The target was an ester cyclase from Rhodococcus, possibly a single domain of it, with the sequence: MAAGLAGLFAAFPDAQWSLDDTLIDGNRAAVTYALSGHLNGRLGPYEPKGQSVHLAGVQMLEVKGNRIITSTDYWDGGALHRQLSTS

The starting design was a 90-residue minibinder: DIIKMTFNYEIDFGLDDDNSPAGNRAKIAAAVIIVNGAPGVLIVAKREGRSYEEVAKEIAKELVPYIPGMTEERLYELLLMVIKKIEEAN

Predicted starting complex, target first:
């Protein structure tokens, strides 16, 4: 799981998350954000050509007592493909 | 298509066992800040050529006011814990 995140930093060395909204219900939270950066490292089939990326994302957190249980991020793969395929 | 990435954490915040609405909000705020702050430390450290310990201290200082009951030192330790889990995970 974190290998994917480390790979993301390698691919987008200038990655930034701009947090937008936080919705809380009991022991869960949904955080919306925008991820931005430029592709400057290889990411799967995509060659780095400095392509700009701007992705909306959602992070779902679950907490139990004083513990983080899970964190799940969701992104639009079609949007990612379109942005990385544009030259 | 939806890209989905899930992380499992076992990180203890050390906050009071306060099950009131305010206590629960503090625990959720801690979770949000820790989960998002640790990647932020890594990004800034790489971008600025700084150690992640140095950056984590700065970020803990900036963000601790948003977590009632949290101390700056404890938040720093929690950020480093998440960074270590990120580096160790597969």

Every structure and outcome that follows is a model's prediction, untested by experiment.

The first variant made two swaps in the binder, Thr6Trp in its first strand and Gly14Ser in a loop. The model could not place the starting design reliably on the target, so neither old residue had contacts to describe. Predicted binding was reduced. The variant's placement was also uncertain, leaving the loss unexplained, and the starting design remained the parent, the best design so far and the basis for the next swaps.

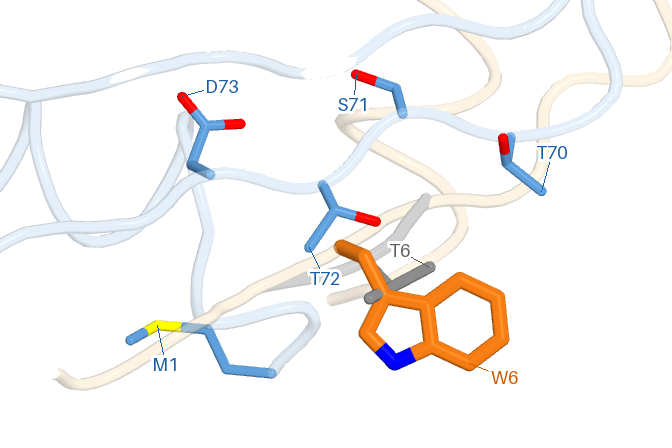
Thr6Trp is shown with the old side chain gray, the new one orange, and target residues including Thr70, Ser71 and Thr72 blue. These views use one predicted model apiece and draw its polar contacts as dashes; the discussion ignores those that don't recur across predictions.

Next came Phe13Glu in a loop and Val35Gln in the first helix, each putting a polar side chain in place of a hydrophobic one with no assignable partners. The pair was predicted to impair binding. Again there was no dependable model of the complex to supply a reason.

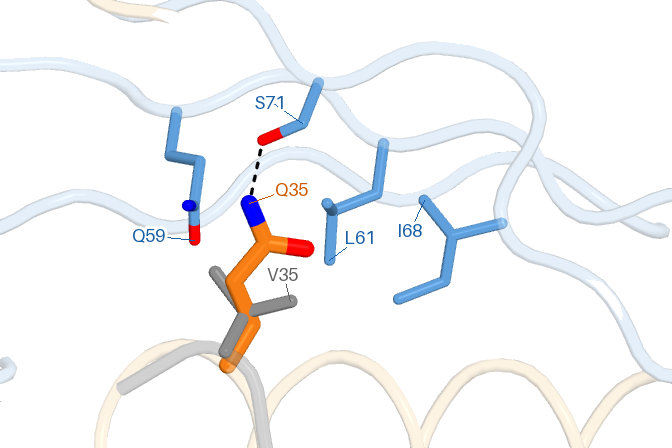
Val35Gln is shown with target Gln59, Leu61, Ile68 and Ser71.

Phe7Leu in the first strand and Asn36Leu in the first helix replaced an aromatic ring and an amide, whose contacts were likewise unknown. By the model, this variant was less likely to bind. Its position on the target stayed unresolved, as did the cause.

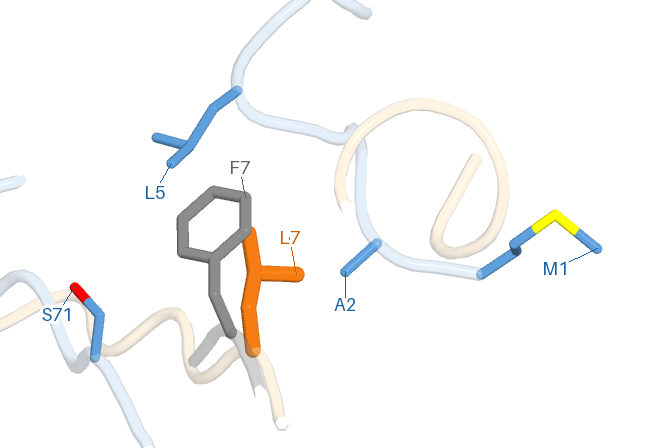
Phe7Leu appears with target Met1, Ala2, Leu5 and Ser71.

Asp1Ser removed an acidic side chain from the binder's N-terminus, and Pro39Arg took a proline out of the first helix. Neither old residue had defined partners. Predicted binding was greatly improved, and this variant became the parent. The binder now had a clear placement: its Ser1 made a backbone hydrogen bond with target Gly77, while its Arg39 lay against target Leu5 and Trp17 and formed a salt bridge with Asp73. Arginine plausibly suited this spot because its hydrocarbon stem can cover a hydrophobic surface while its charged tip reaches an acid. Losing proline may also have steadied the helix, though neither swap was tested alone.

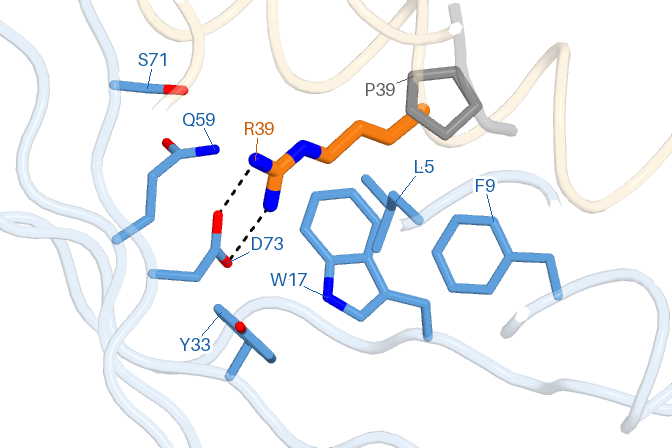
Pro39Arg is drawn among target residues including Leu5, Trp17 and Asp73.

Asn24Thr and Leu42Met both fell in the first helix, where Asn24 had no consistent partner and Leu42 touched target Ala6 and Phe9. Predicted affinity was higher, and both swaps were carried forward. Thr24 reached target Asn27, Met42 kept leucine's partners, and binder Ile28 gained contact with target Arg28, Leu61 and Glu62. The helix may therefore have settled more closely against the target's sheet.

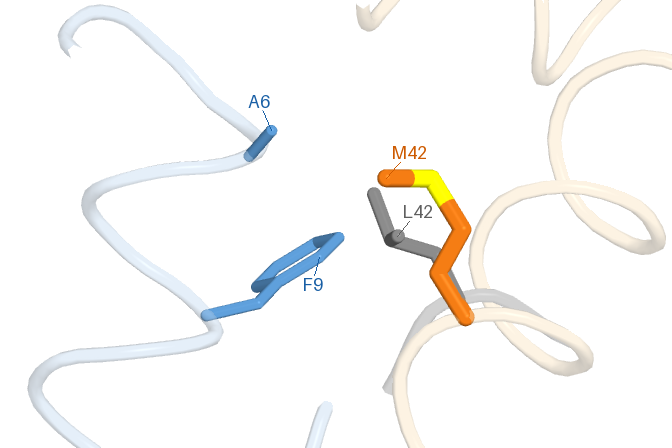
Leu42Met is shown beside target Ala6 and Phe9.

Tyr9Ile and Leu15Thr changed two loop residues. Tyr9 had lain along target residues Ile68 to Ser71, hydrogen bonding to Ser71 and pairing backbones with Ile69, while Leu15 had a backbone hydrogen bond to target Asn66. Predicted binding was essentially unchanged, so the parent stayed. Ile9 kept only the Ile68 contact and the backbone pairing, and Thr15 merely grazed Asn66. New contacts from binder Thr6 and Val35 may have offset the losses.

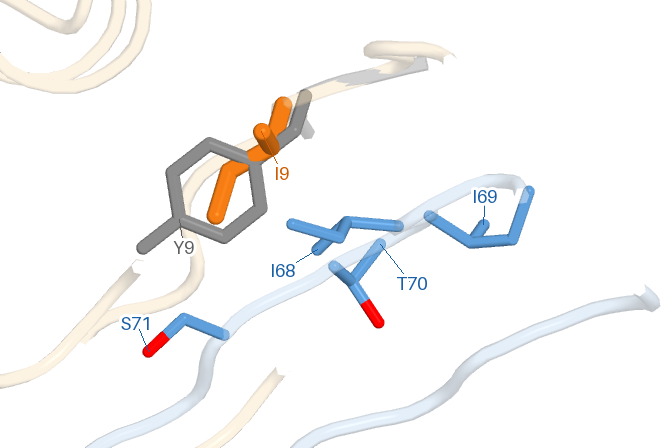
Tyr9Ile appears with target Ile68, Ile69, Thr70 and Ser71.

Another variant combined Ile28Tyr in the first helix with Asn90Trp at the C-terminus. Ile28 had covered a broad target patch including Ile24, Ala29, Leu61 and Val63, and Asn90 had touched target Ala2 and Ala3. Predicted affinity was lower. Tyr28 added hydrogen bonds to the target backbone at Asn27, Arg28 and Val63, but both it and binder Val32 lost target Leu61. Trp90 shifted to target Ala3 and Gly4. The tyrosine ring may have fitted less snugly than isoleucine, although the tryptophan could also have been responsible.

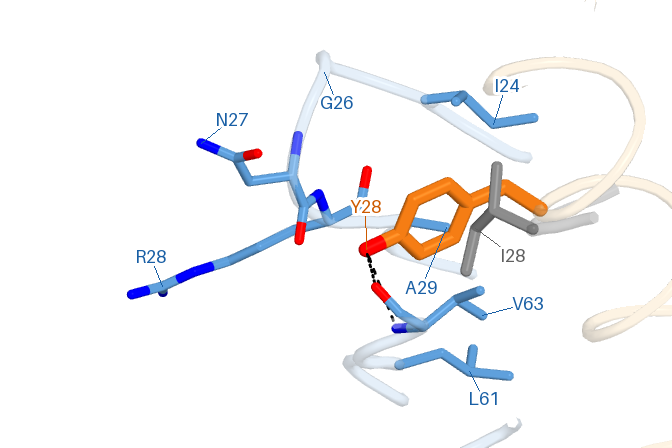
Ile28Tyr is drawn with target residues including Asn27, Arg28, Leu61 and Val63.

Ile2Tyr altered a first-strand residue resting on target Tyr74, and Lys27Asn a first-helix residue against target Gly65 and Asn66. The model rated binding about the same, and neither swap was kept. Tyr2 left Tyr74 and only brushed target Trp75 and Gly77, while the binder's new Asn27 retained lysine's partners and hydrogen bonded to the Gly65 backbone. The loss and gain may have balanced.

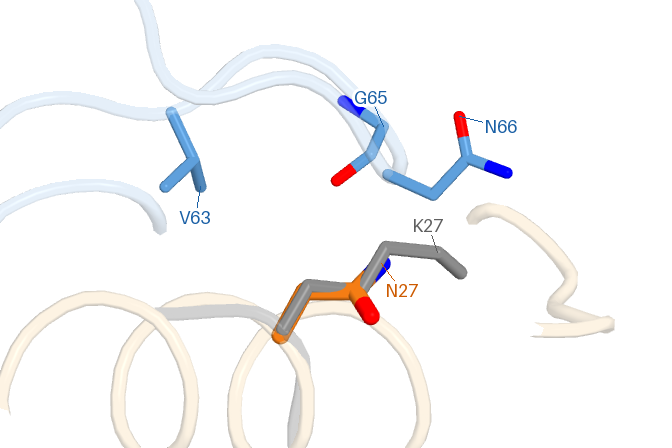
Lys27Asn is shown with target Val63, Gly65 and Asn66.

Phe7Ser was then paired with Lys46Trp. Phe7 had touched target Leu5 and paired backbones with Ser71, whereas Lys46, in the first helix, had no lasting contact. These swaps were predicted to impair binding. Ser7 kept the backbone bond but lost Leu5, Trp46 reached target Phe9, and binder Tyr9 lost several contacts, including its hydrogen bond to target Ser71. Since similar losses at position 9 had been tolerated earlier, the contacts offered no clear explanation.

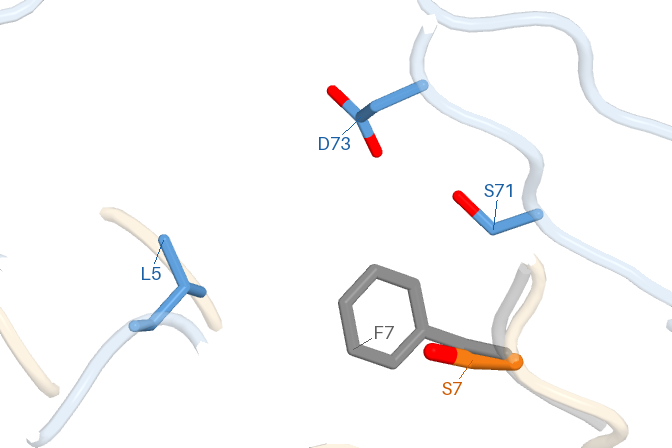
Phe7Ser appears with target Leu5, Ser71 and Asp73.

Phe7Thr removed the same ring from beside target Leu5, this time together with Phe13Met. Phe13 had touched target Val63, Asn66 and Ile68, sharing a backbone hydrogen bond with Asn66. By the model, this variant was more likely to bind, and it became the parent. Both backbone bonds survived, although Thr7 no longer reached Leu5 and Met13 gave up Val63. Elsewhere a few contacts disappeared, but binder Thr6, Val35 and Arg39 gained target Thr70, Ile68 and Gln59, respectively. Threonine's branched side chain favors strands, and flexible methionine may have eased the loop's fit, so either could have contributed.

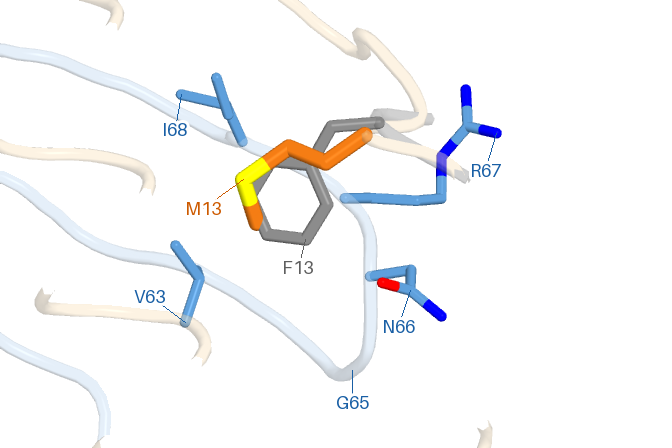
Phe13Met is drawn with target residues including Val63, Asn66 and Ile68.

Leu15Thr returned alongside Asn36Met. Leu15 still had its backbone bond to target Asn66, and Asn36 touched target Leu19 while hydrogen bonding to Gln59. Predicted binding was reduced. Thr15 scarcely reached Asn66, and Met36 lay against target Trp17 and Leu19 without the Gln59 bond. Leu15Thr had been part of a neutral pair on an earlier parent, which suggested, without proving it, that the amide at position 36 mattered.

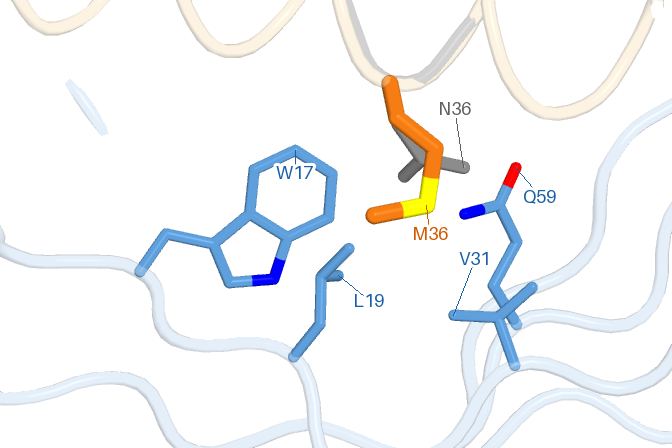
Asn36Met is shown with target Trp17, Leu19, Val31 and Gln59.

Ile3Leu in the first strand came with Ala29Phe in the first helix. Ile3 had touched target Met1, Trp75 and Gly77, pairing backbones with Trp75, and Ala29 had just skimmed target Ile24. Predicted affinity hardly moved, and the parent was retained. Leu3 lost only Met1, while Phe29 made fuller contact with Ile24. Preserving both the strand pairing and a hydrophobic side chain probably kept the disturbance small.

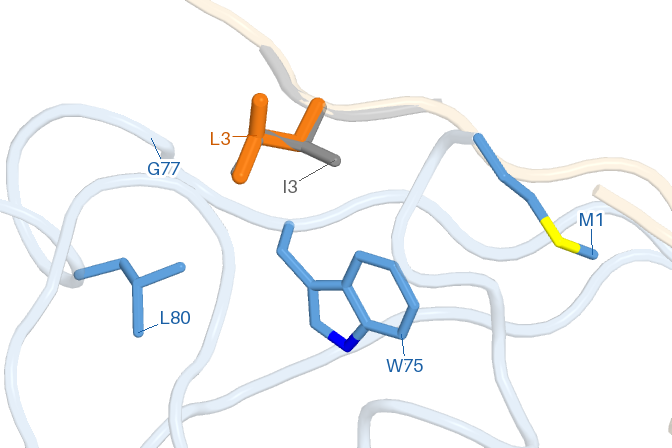
Ile3Leu appears with target Met1, Trp75, Gly77 and Leu80.

Thr24Val and Ala31Leu changed first-helix residues that touched target Asn27 and Ile68, respectively. The model gave this variant a lower affinity. Val24 kept its partner, and Leu31 spread across target Leu61, Glu62, Val63 and Ile68. However, binder Val32 lost target Thr22, and binder Ile34 and Val35 lost Ile68. The larger leucine may have propped the helix away from the sheet, gaining contacts at its neighbors' expense.

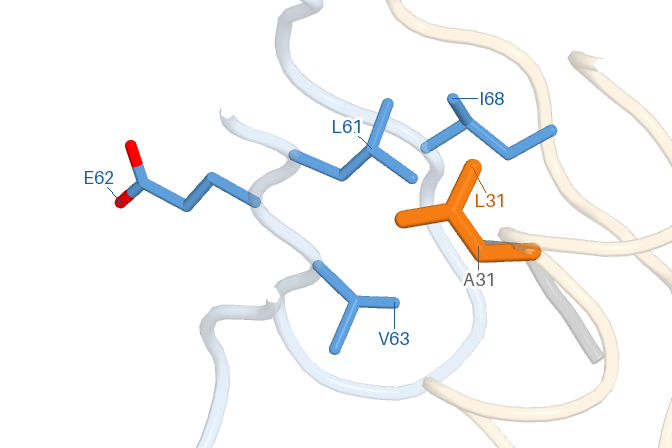
Ala31Leu is drawn with target Leu61, Glu62, Val63 and Ile68.

Ser1Ile and Gly40Glu followed. Ser1 had its backbone bond with target Gly77, and Gly40, in the first helix, lightly touched target Trp17. Predicted binding was reduced. Ile1 preserved the bond, while Glu40 found no stable partner. An acid near a hydrophobic patch or an exposed isoleucine might have been costly, but the contacts said little.

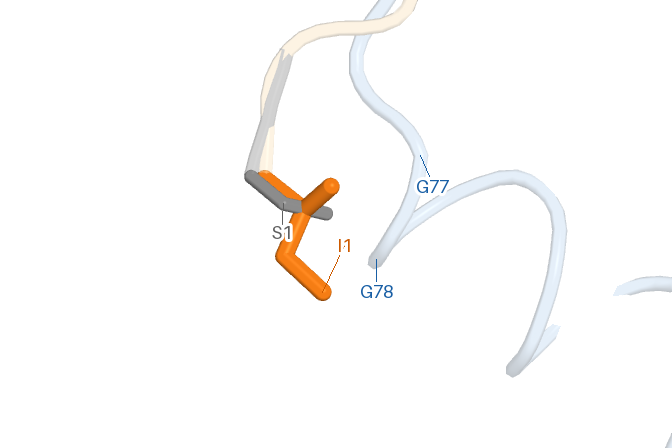
Ser1Ile is shown beside target Gly77 and Gly78.

Ser1Tyr changed that same terminal residue, now with Ile43Met in the first helix, where isoleucine sat against target Phe9, Ala15 and Trp17. This combination was less likely to bind, by the model. Tyr1 kept the backbone bond and leaned on target Gly77, and Met43 retained all of isoleucine's partners, so the contacts did not account for the decline.

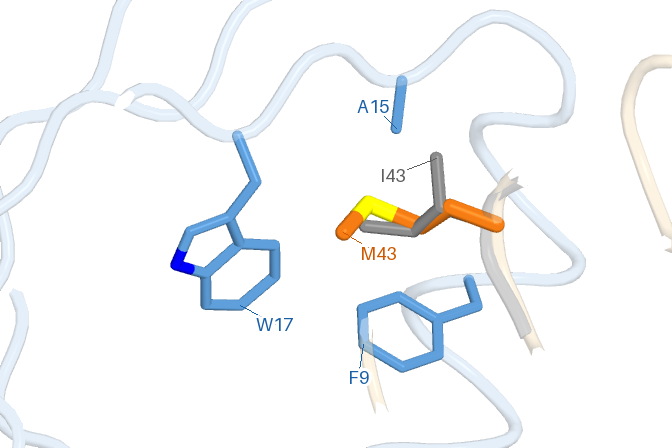
Ile43Met appears with target Phe9, Ala15 and Trp17.

Lys4Asn and Asp12Tyr lay in the first and second strands. Lys4 had rested on target Thr72 and Tyr74, and Asp12 had made glancing contact with target Asn66 and Arg67. Predicted binding was about the same, leaving the parent in place. Asn4 kept lysine's partners, and Tyr12 engaged Asn66 and Arg67 more fully. Binder Asp17 gained a hydrogen bond to Asn66, but binder Glu10 lost its salt bridge and backbone bond to Arg67, perhaps an even trade.

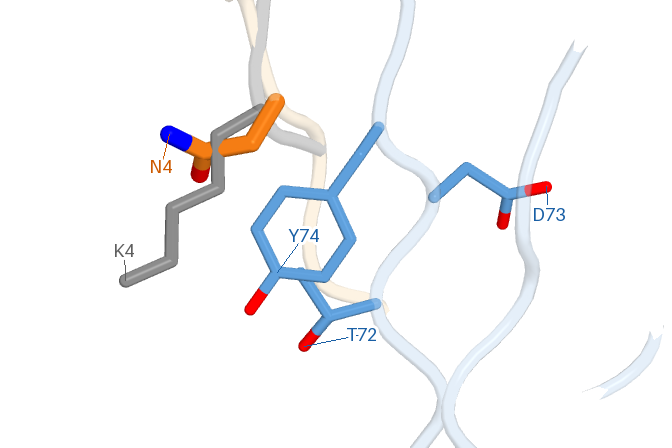
Lys4Asn is drawn with target Thr72, Asp73 and Tyr74.

Asp16Asn altered a loop residue with a backbone bond to target Asn66, and Ile86Phe a third-helix residue touching target Leu5 and Ala6. Together they were predicted to impair binding. Asn16 kept the bond and Phe86 added target Phe9, but binder Arg39, Met42 and Lys46 lost target Leu5, Ala6 and Pro13, respectively. The ring may have crowded a surface that the first helix already covered, though the lost charge at position 16 could not be excluded.

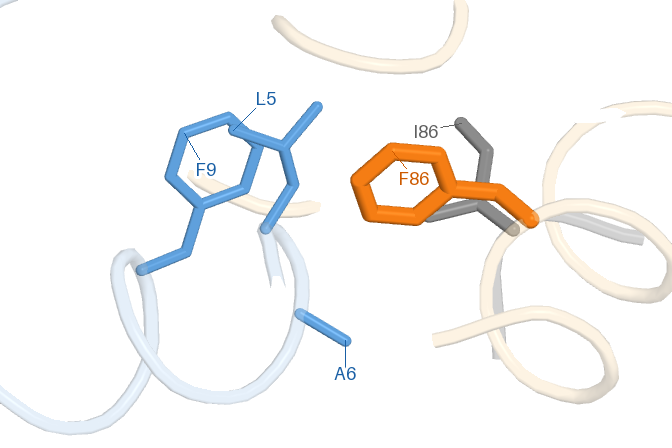
Ile86Phe is shown with target Leu5, Ala6 and Phe9.

Met13Ala was combined with Lys46Asp. Met13 had lain against target Asn66 and Ile68, and in this parent Lys46 touched target Pro13. Predicted affinity was lower. Ala13 kept Ile68 and the backbone bond but no longer nestled against Asn66, to which binder Leu15 and Asp16 also lost their bonds. Asp46 only brushed target Phe9, Ala10 and Pro13. A looser loop, or aspartate's poor suitability for helices, could have been the cause.

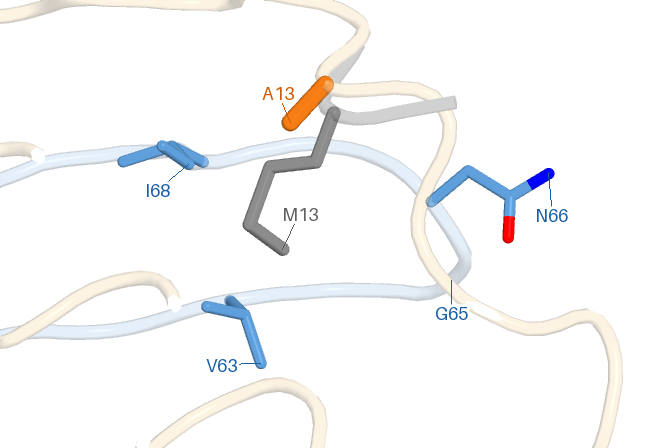
Met13Ala appears with target Val63, Gly65, Asn66 and Ile68.

Met5Asp and Lys27Glu introduced acids into the first strand and first helix. Met5 had touched target Gly4, Leu5 and Trp75 while pairing backbones with Asp73, and Lys27 had touched target Asn66. Predicted binding was reduced. Asp5 retained only the backbone bond, Glu27 shifted to target Gly65, and binder Asp16 lost its bond to Asn66. Uncovering hydrophobic surface and placing an acid near target Asp73 was a plausible cost, though the two swaps were not separated.

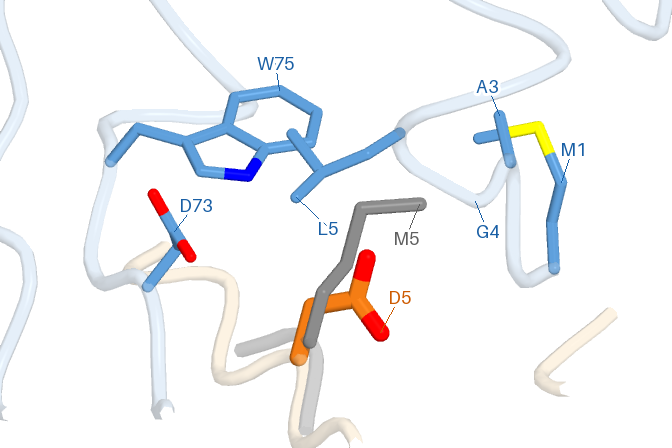
Met5Asp is drawn with target residues including Gly4, Leu5, Asp73 and Trp75.

The best design overall carried Asp1Ser, Phe7Thr, Phe13Met, Asn24Thr, Pro39Arg and Leu42Met. Its interface was confidently modelled, and its predicted binding was far better than the starting design's. Its sequence was: SIIKMTTNYEIDMGLDDDNSPAGTRAKIAAAVIIVNGARGVMIVAKREGRSYEEVAKEIAKELVPYIPGMTEERLYELLLMVIKKIEEAN

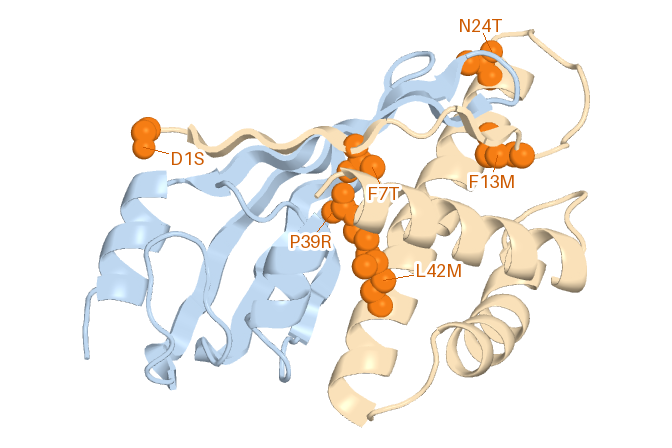
The whole complex is shown with the target pale blue, the binder pale orange and the side chains that differ from the start as orange spheres.

Taken together, the predictions favored a binder that paired its backbone with the target from Asn66 to Gly77, using positions 1 to 13, and laid a helix over the adjoining surface. Along the paired stretch, they favored hydrophobic side chains at binder positions 3 and 5 against target Trp75, and threonine at 7 together with methionine at 13.

In the helix, the preferred pattern was isoleucine at 28, a small alanine at 31, an amide at 36 for target Gln59, and arginine at 39, part of the largest gain, for target Trp17 and Asp73. Binder Met42, Ile43 and Ile86 supplied nonaromatic hydrophobic cover around target Leu5, Ala6 and Phe9. Positions 2, 3, 4, 9, 12 and 29 appeared to tolerate the swaps tried.

Because swaps always came in pairs, each single-position preference remained an inference. With that caution, the predictions argued against proline at 39, extra bulk at 1, 28, 31 and 86, and acids at 5, 40 and 46, and against enlarging a side chain when its new contacts cost its neighbors theirs.